A phenylalanine on a helix of brain fatty acid-binding protein, the target here, is the landmark of a site that also takes in nearby loops and a lysine and an aspartate on strands. The binder is an 85-residue helical minibinder. All structures are models, and computation, not experiment, decides whether an edit counts as strengthening binding, weakening it or leaving it alone.

Target sequence: MVEAFCATWKLTNSQNFDEYMKALGVGFATRQVGNVTKPTVIISQEGDKVVIRTLSTFKNTEISFQLGEEFDETTADDRNCKSVVSLDGDKLVHIQKWDGKETNFVREIKDGKMVMTLTFGDVVAVRHYEKA

Starting binder sequence: NNLSPEEREERREEIREHLAEFEPVMKNVRHMLPRRFRMMLEVALEESESDEERDEAARELLEEMVLHRDEVPEEVFRQIKHLLQ

The binder's second helix lays R35, R36, M39, M40 and V43 across the site, from the target's F28, A29, Q32 and V33 to its T57, F58 and K59. The binder's third helix adds E53, E60 and E64, and its loop residue H68 hydrogen-bonds to target D78. Edits always refer to the binder.

The first candidate carries M39Y, replacing a methionine that lies against target V33 and T57. The edit is predicted to be deleterious. Tyrosine keeps V33 but trades T57 for target V36, and binder M40 loses its contact with target A29. The rigid ring probably fits this space less well than a flexible chain, and the starting design stays.

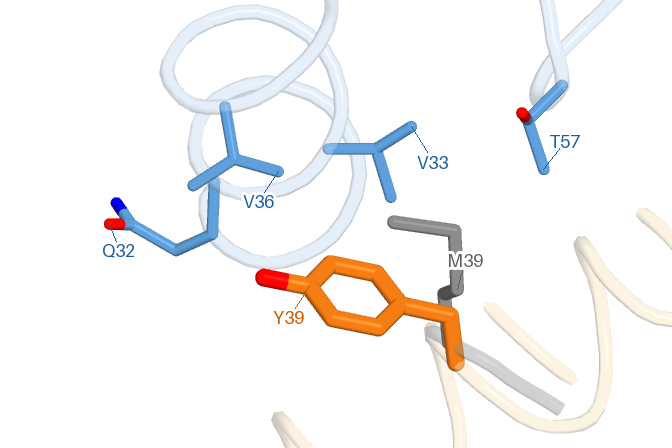
M39Y near target Q32, V33, V36 and T57, with the old side chain in gray, the new one in orange and target residues in blue. Only one of the repeated predictions is pictured each time, with dashes for its possible hydrogen bonds; some don't hold up in repeat predictions, and the text doesn't count them.

Next door, M40L changes the methionine that rests on target A29. The prediction is again deleterious, and M40 is retained. The model cannot place this candidate reliably, so there are no contacts to explain the result.

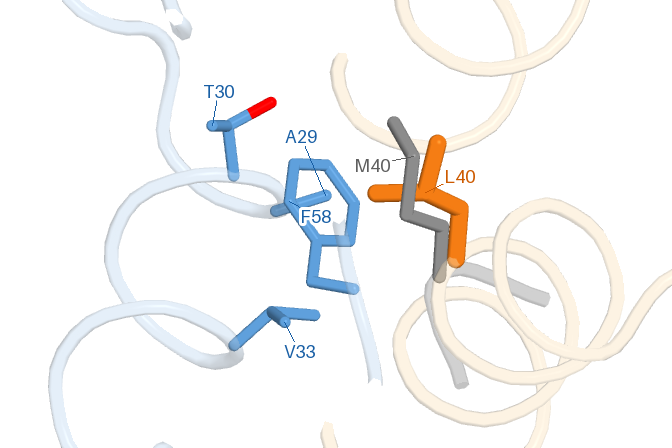
M40L with target A29, T30, V33 and F58.

R36V/E60G edits both interface helices. Binder R36 lies along target F58 and K59, close to the lysine's like charge. Binder E60 sits against target G27 and A29 and hydrogen-bonds to the backbone of F28, A29 and T30, as well as to the T30 side chain. This pair is predicted to be strongly deleterious and is dropped. No dependable bound arrangement emerges. Glycine cannot supply the glutamate's hydrogen bonds, a plausible cause, but the loss of arginine may contribute.

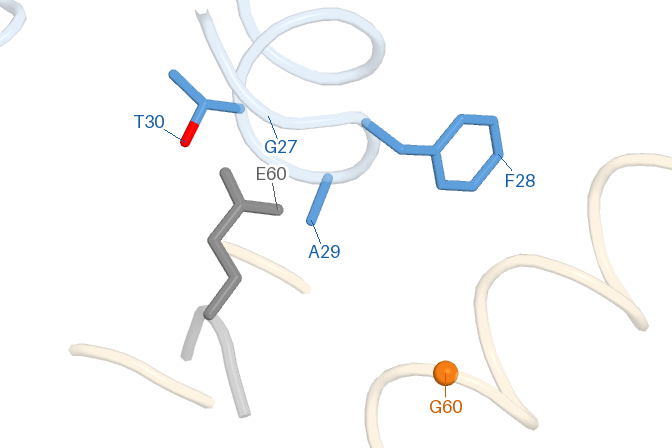
E60G with target G27, F28, A29 and T30, the variant overlaid on the earlier design's pose.

M39I offers target V33 and T57 a different hydrophobic partner in place of methionine. Its predicted effect is strongly deleterious, so M39 stays. The binder's placement is too uncertain to read contacts from. Isoleucine branches close to the backbone and may lack the reach and flexibility to span the two target residues.

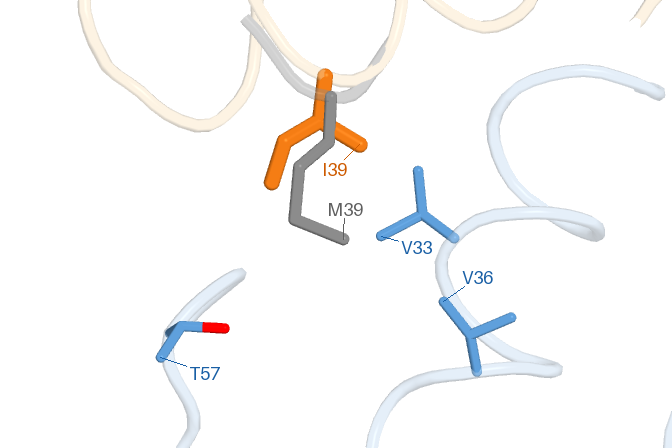
M39I beside target V33, V36 and T57.

In E42D/E53I, the first glutamate sits on the second helix without a stable target contact, while the second touches target F28. The combination is predicted to be beneficial and becomes the best design so far. D42 also makes no lasting contact, and I53 still meets F28. A nonpolar side chain may suit the ring in this setting, but neither edit is tested alone.

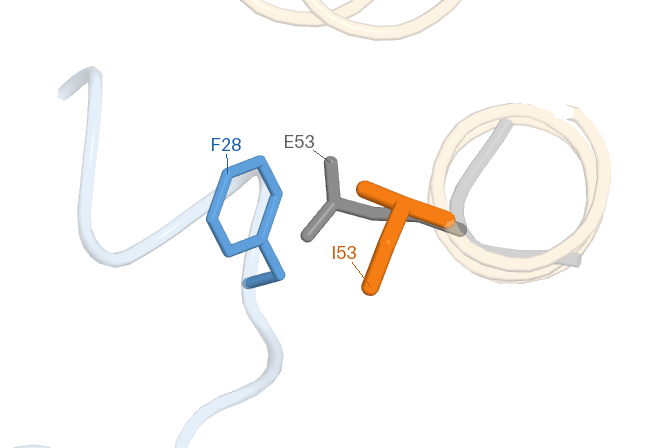
E53I next to target F28.

E64K reverses a charge on the third helix, where the glutamate forms a salt bridge with target K59 but also lies near the negative target D78. The edit comes out as strongly beneficial in the prediction and is carried forward. K64 forms a salt bridge with D78, and binder H68 now also rests against that aspartate. Turning repulsion from D78 into attraction appears to be worth more than the bridge to K59.

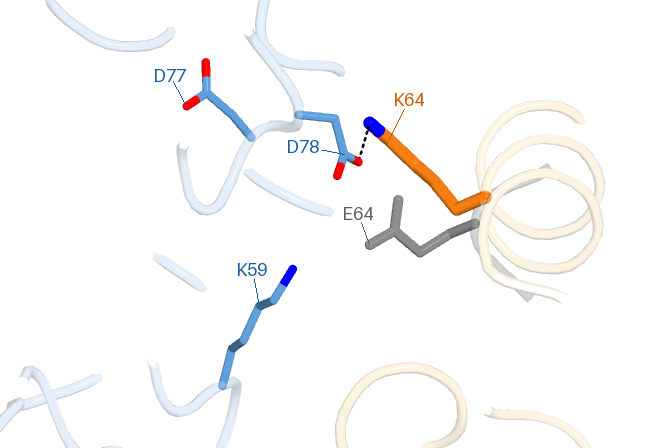
E64K among target K59, D77 and D78.

M40L/E60D alters the methionine on target A29 and shortens the glutamate that bonds to target F28 through T30. Together they are predicted to be strongly deleterious, and neither is kept. L40 touches target A29, T30 and F58, and binder M39 gains F58, but D60 retains only the hydrogen bond to the T30 side chain. The added packing seems not to make up for the lost backbone bonds, though M40L, unfavorable alone, may share the blame.

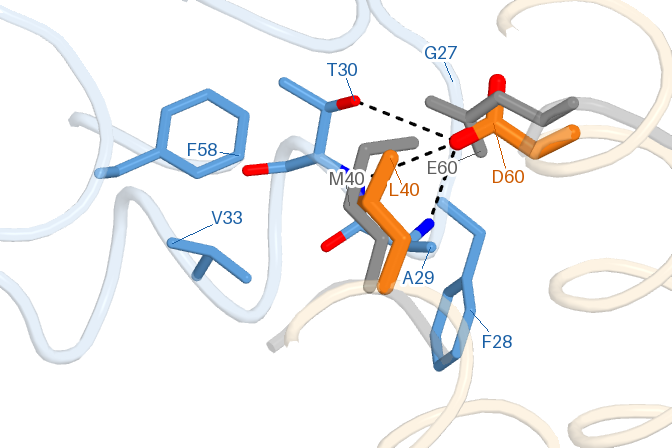
M40L/E60D with target G27, F28, A29, T30, V33 and F58.

E49L/I53E changes a loop glutamate that only grazes target F28, and returns the isoleucine on that ring to glutamate. The pair is predicted to be beneficial, so the best design so far now carries E42D/E49L/E64K. Binder L49, E53 and E56 all lie against F28, while M39 and M40 both gain target F58. Leucine plausibly gives the ring a better nonpolar neighbor, although the two edits are not separated. Contact with F28 evidently does not require isoleucine at position 53.

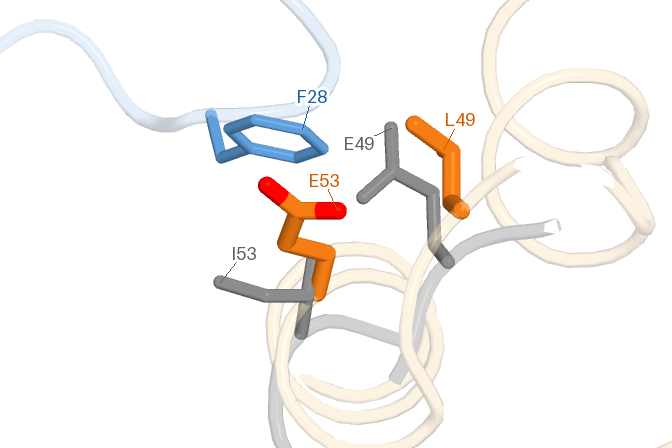
E49L/I53E around target F28.

M39Y is now tried on this background, where the methionine touches target V33, T57 and F58. A deleterious effect is predicted, and the edit is set aside. Tyrosine holds T57 and F58 but lets go of V33, and binder A57 slips off target A29. Here, as on the starting design, tyrosine reaches only one side of the V33 and T57 pair, which suggests that spanning them matters.

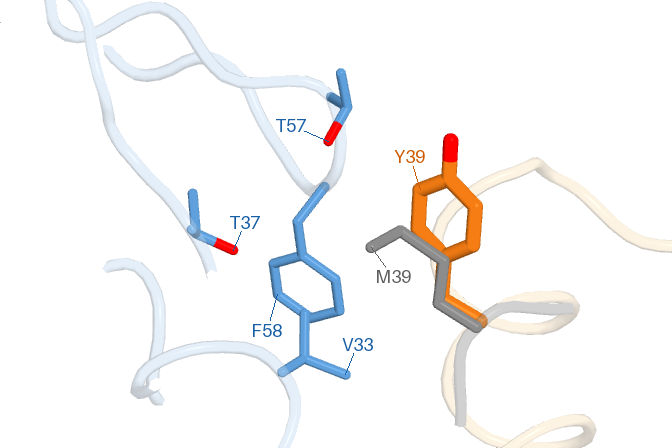
M39Y with target V33, T37, T57 and F58.

E60F puts an aromatic ring in place of the glutamate bonded to target F28, A29 and T30. The candidate is predicted to be strongly deleterious and goes no further. It yields no trustworthy pose, so the reason must come from chemistry. Backbone NH groups exposed at the start of a helix favor a hydrogen-bond acceptor, and a phenyl ring is a poor substitute for a carboxylate.

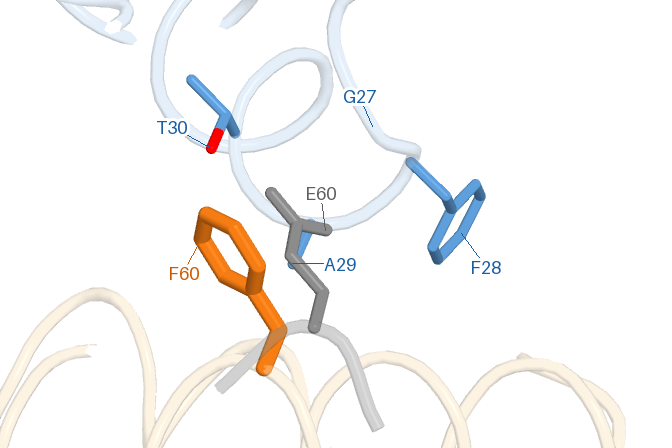
E60F at target G27, F28, A29 and T30.

A57G/E60D trims two third-helix residues, the alanine against target A29 and the glutamate at the start of that same target helix. The predicted effect is neutral, leaving the best design so far unchanged. G57 only brushes target F28 and A29, yet D60 keeps the glutamate's packing and hydrogen bonds, including those to the backbone. Removing the alanine's methyl group may let the shorter acid approach in a way it does not alongside M40L.

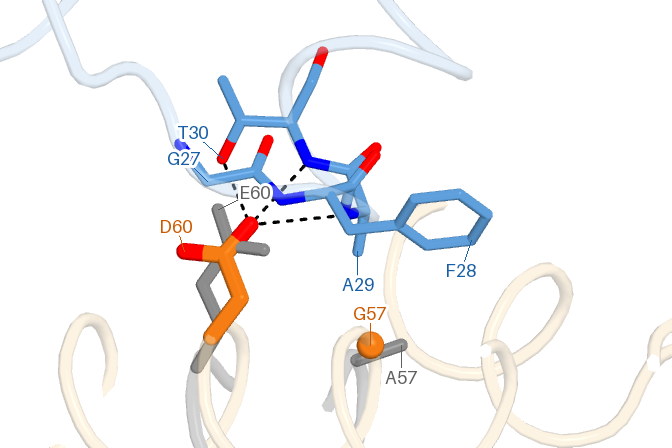
A57G/E60D with target G27, F28, A29 and T30.

R35K swaps one positive side chain for another where the second helix leans on target T57. This edit is predicted to be neutral, and R35 remains. Lysine makes only glancing contact with T57, so the arginine's closer packing probably adds little.

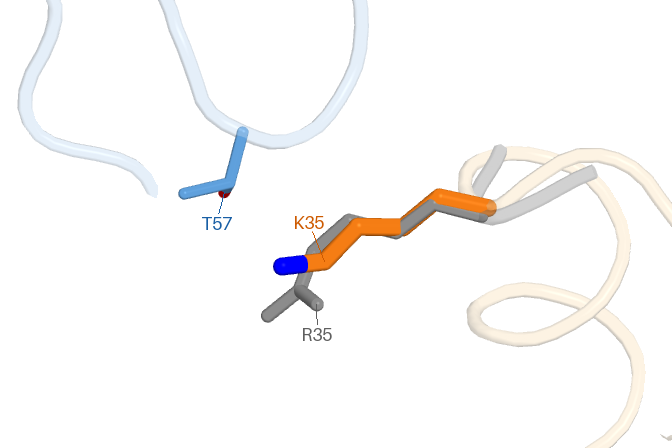
R35K beside target T57.

With R35Y/E53F, aromatic rings replace the arginine on target T57 and the glutamate on target F28. The prediction is deleterious, and both edits are discarded. Each ring keeps its predecessor's partner, but binder A57 loses target A29. The extra bulk may shift the binder, though the contacts do not show which ring is responsible.

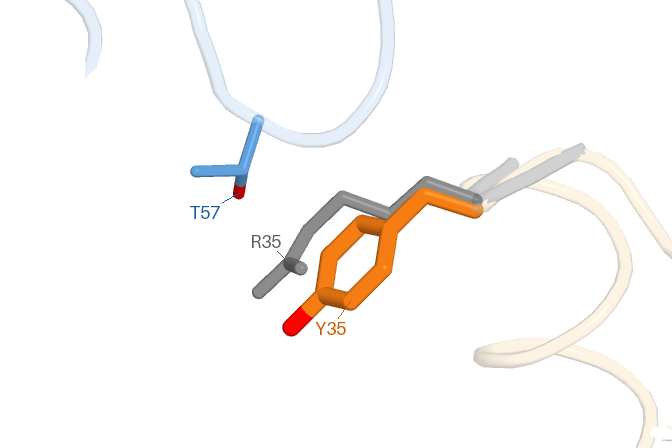
R35Y beside target T57.

E56H replaces a third-helix glutamate that lies against target F28. It is predicted to be deleterious, so E56 is kept. Histidine finds no consistent contact with the target. The glutamate's flexible carbon chain probably helps cover F28, a reminder that charged residues can also provide packing.

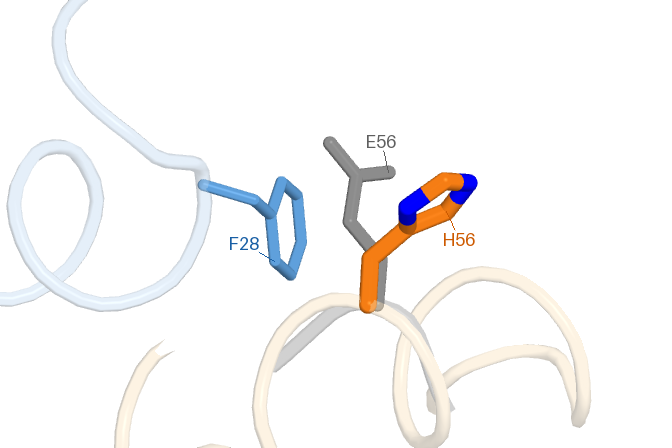
E56H near target F28.

M39Y/E60N changes the methionine spanning target V33, T57 and F58, and gives an amide the place of the glutamate bonded to target F28 through T30. The pair is predicted to be strongly deleterious and is not adopted. Y39 lacks V33, N60 keeps the bonds to A29 and T30 but misses the F28 backbone, and binder L49 comes off F28. Since M39Y alone costs less on this same design, E60N likely adds to the damage, perhaps through both the missing bond and the missing charge.

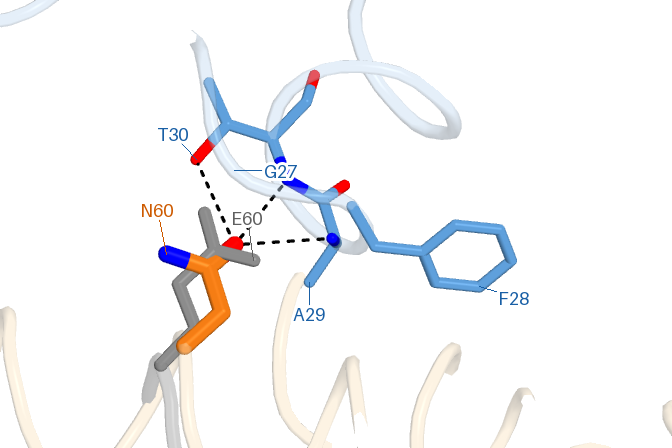
E60N with target G27, F28, A29 and T30.

R35S/R36W replaces neighboring arginines. Binder R35 touches target T57, while R36 lies on target F58 and K59 and, in this design, forms a salt bridge with target D78. The predicted result is deleterious, and the arginines stay. S35 only skims T57 and F58. W36 keeps the packing and adds a backbone-to-backbone hydrogen bond with F58, and binder K64 gains a bond to the backbone of target D77. However, the bridge from position 36 to D78 is gone, as is the contact of binder A57 with target A29. Those losses may outweigh both the new bonds and the relief of repulsion from K59, though neither edit is isolated.

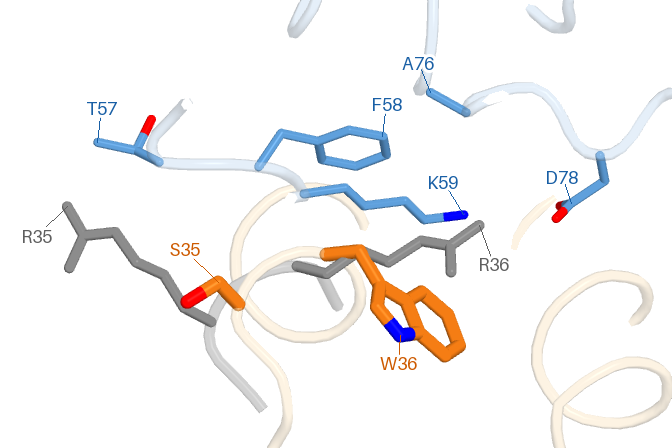
R35S/R36W with target T57, F58, K59, A76 and D78.

The best design overall is E42D/E49L/E64K. Its interface is modelled with confidence, and the edits together are predicted to be strongly beneficial relative to the start.

Final binder sequence: NNLSPEEREERREEIREHLAEFEPVMKNVRHMLPRRFRMMLDVALEESLSDEERDEAARELLEKMVLHRDEVPEEVFRQIKHLLQ

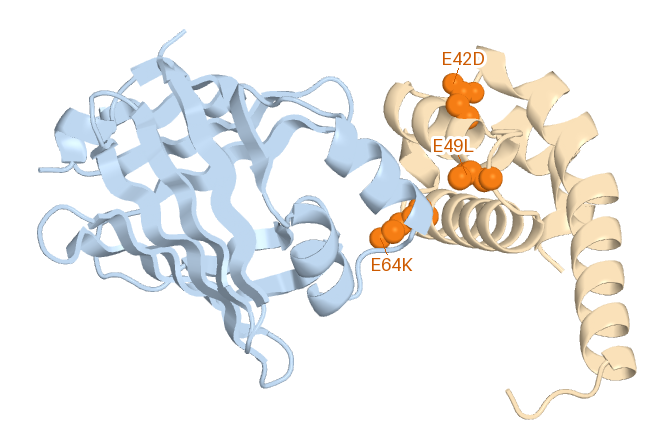
The whole final complex, with the target in pale blue, the binder in pale orange and side chains that differ from the start as orange spheres.

The predictions favor a binder with two polar anchors. One is a carboxylate at position 60 that reaches the backbone of target F28, A29 and T30. Glutamate does this, and aspartate matches it only in the candidate that also carries A57G. The other is a lysine at position 64 facing target D78, which binder R36, L67 and H68 also contact.

Around these anchors, the models prefer flexible methionines at positions 39 and 40 against target A29, V33, T57 and F58, and they favor surrounding target F28 with binder V43, L49, E53 and E56. Position 35 accepts arginine or lysine. The predictions argue against tyrosine or isoleucine at 39, leucine at 40, histidine at 56, an uncharged residue at 60 and an acid at 64. Aromatic rings at 35, 36 and 53 also look unpromising, although that evidence comes only from paired edits.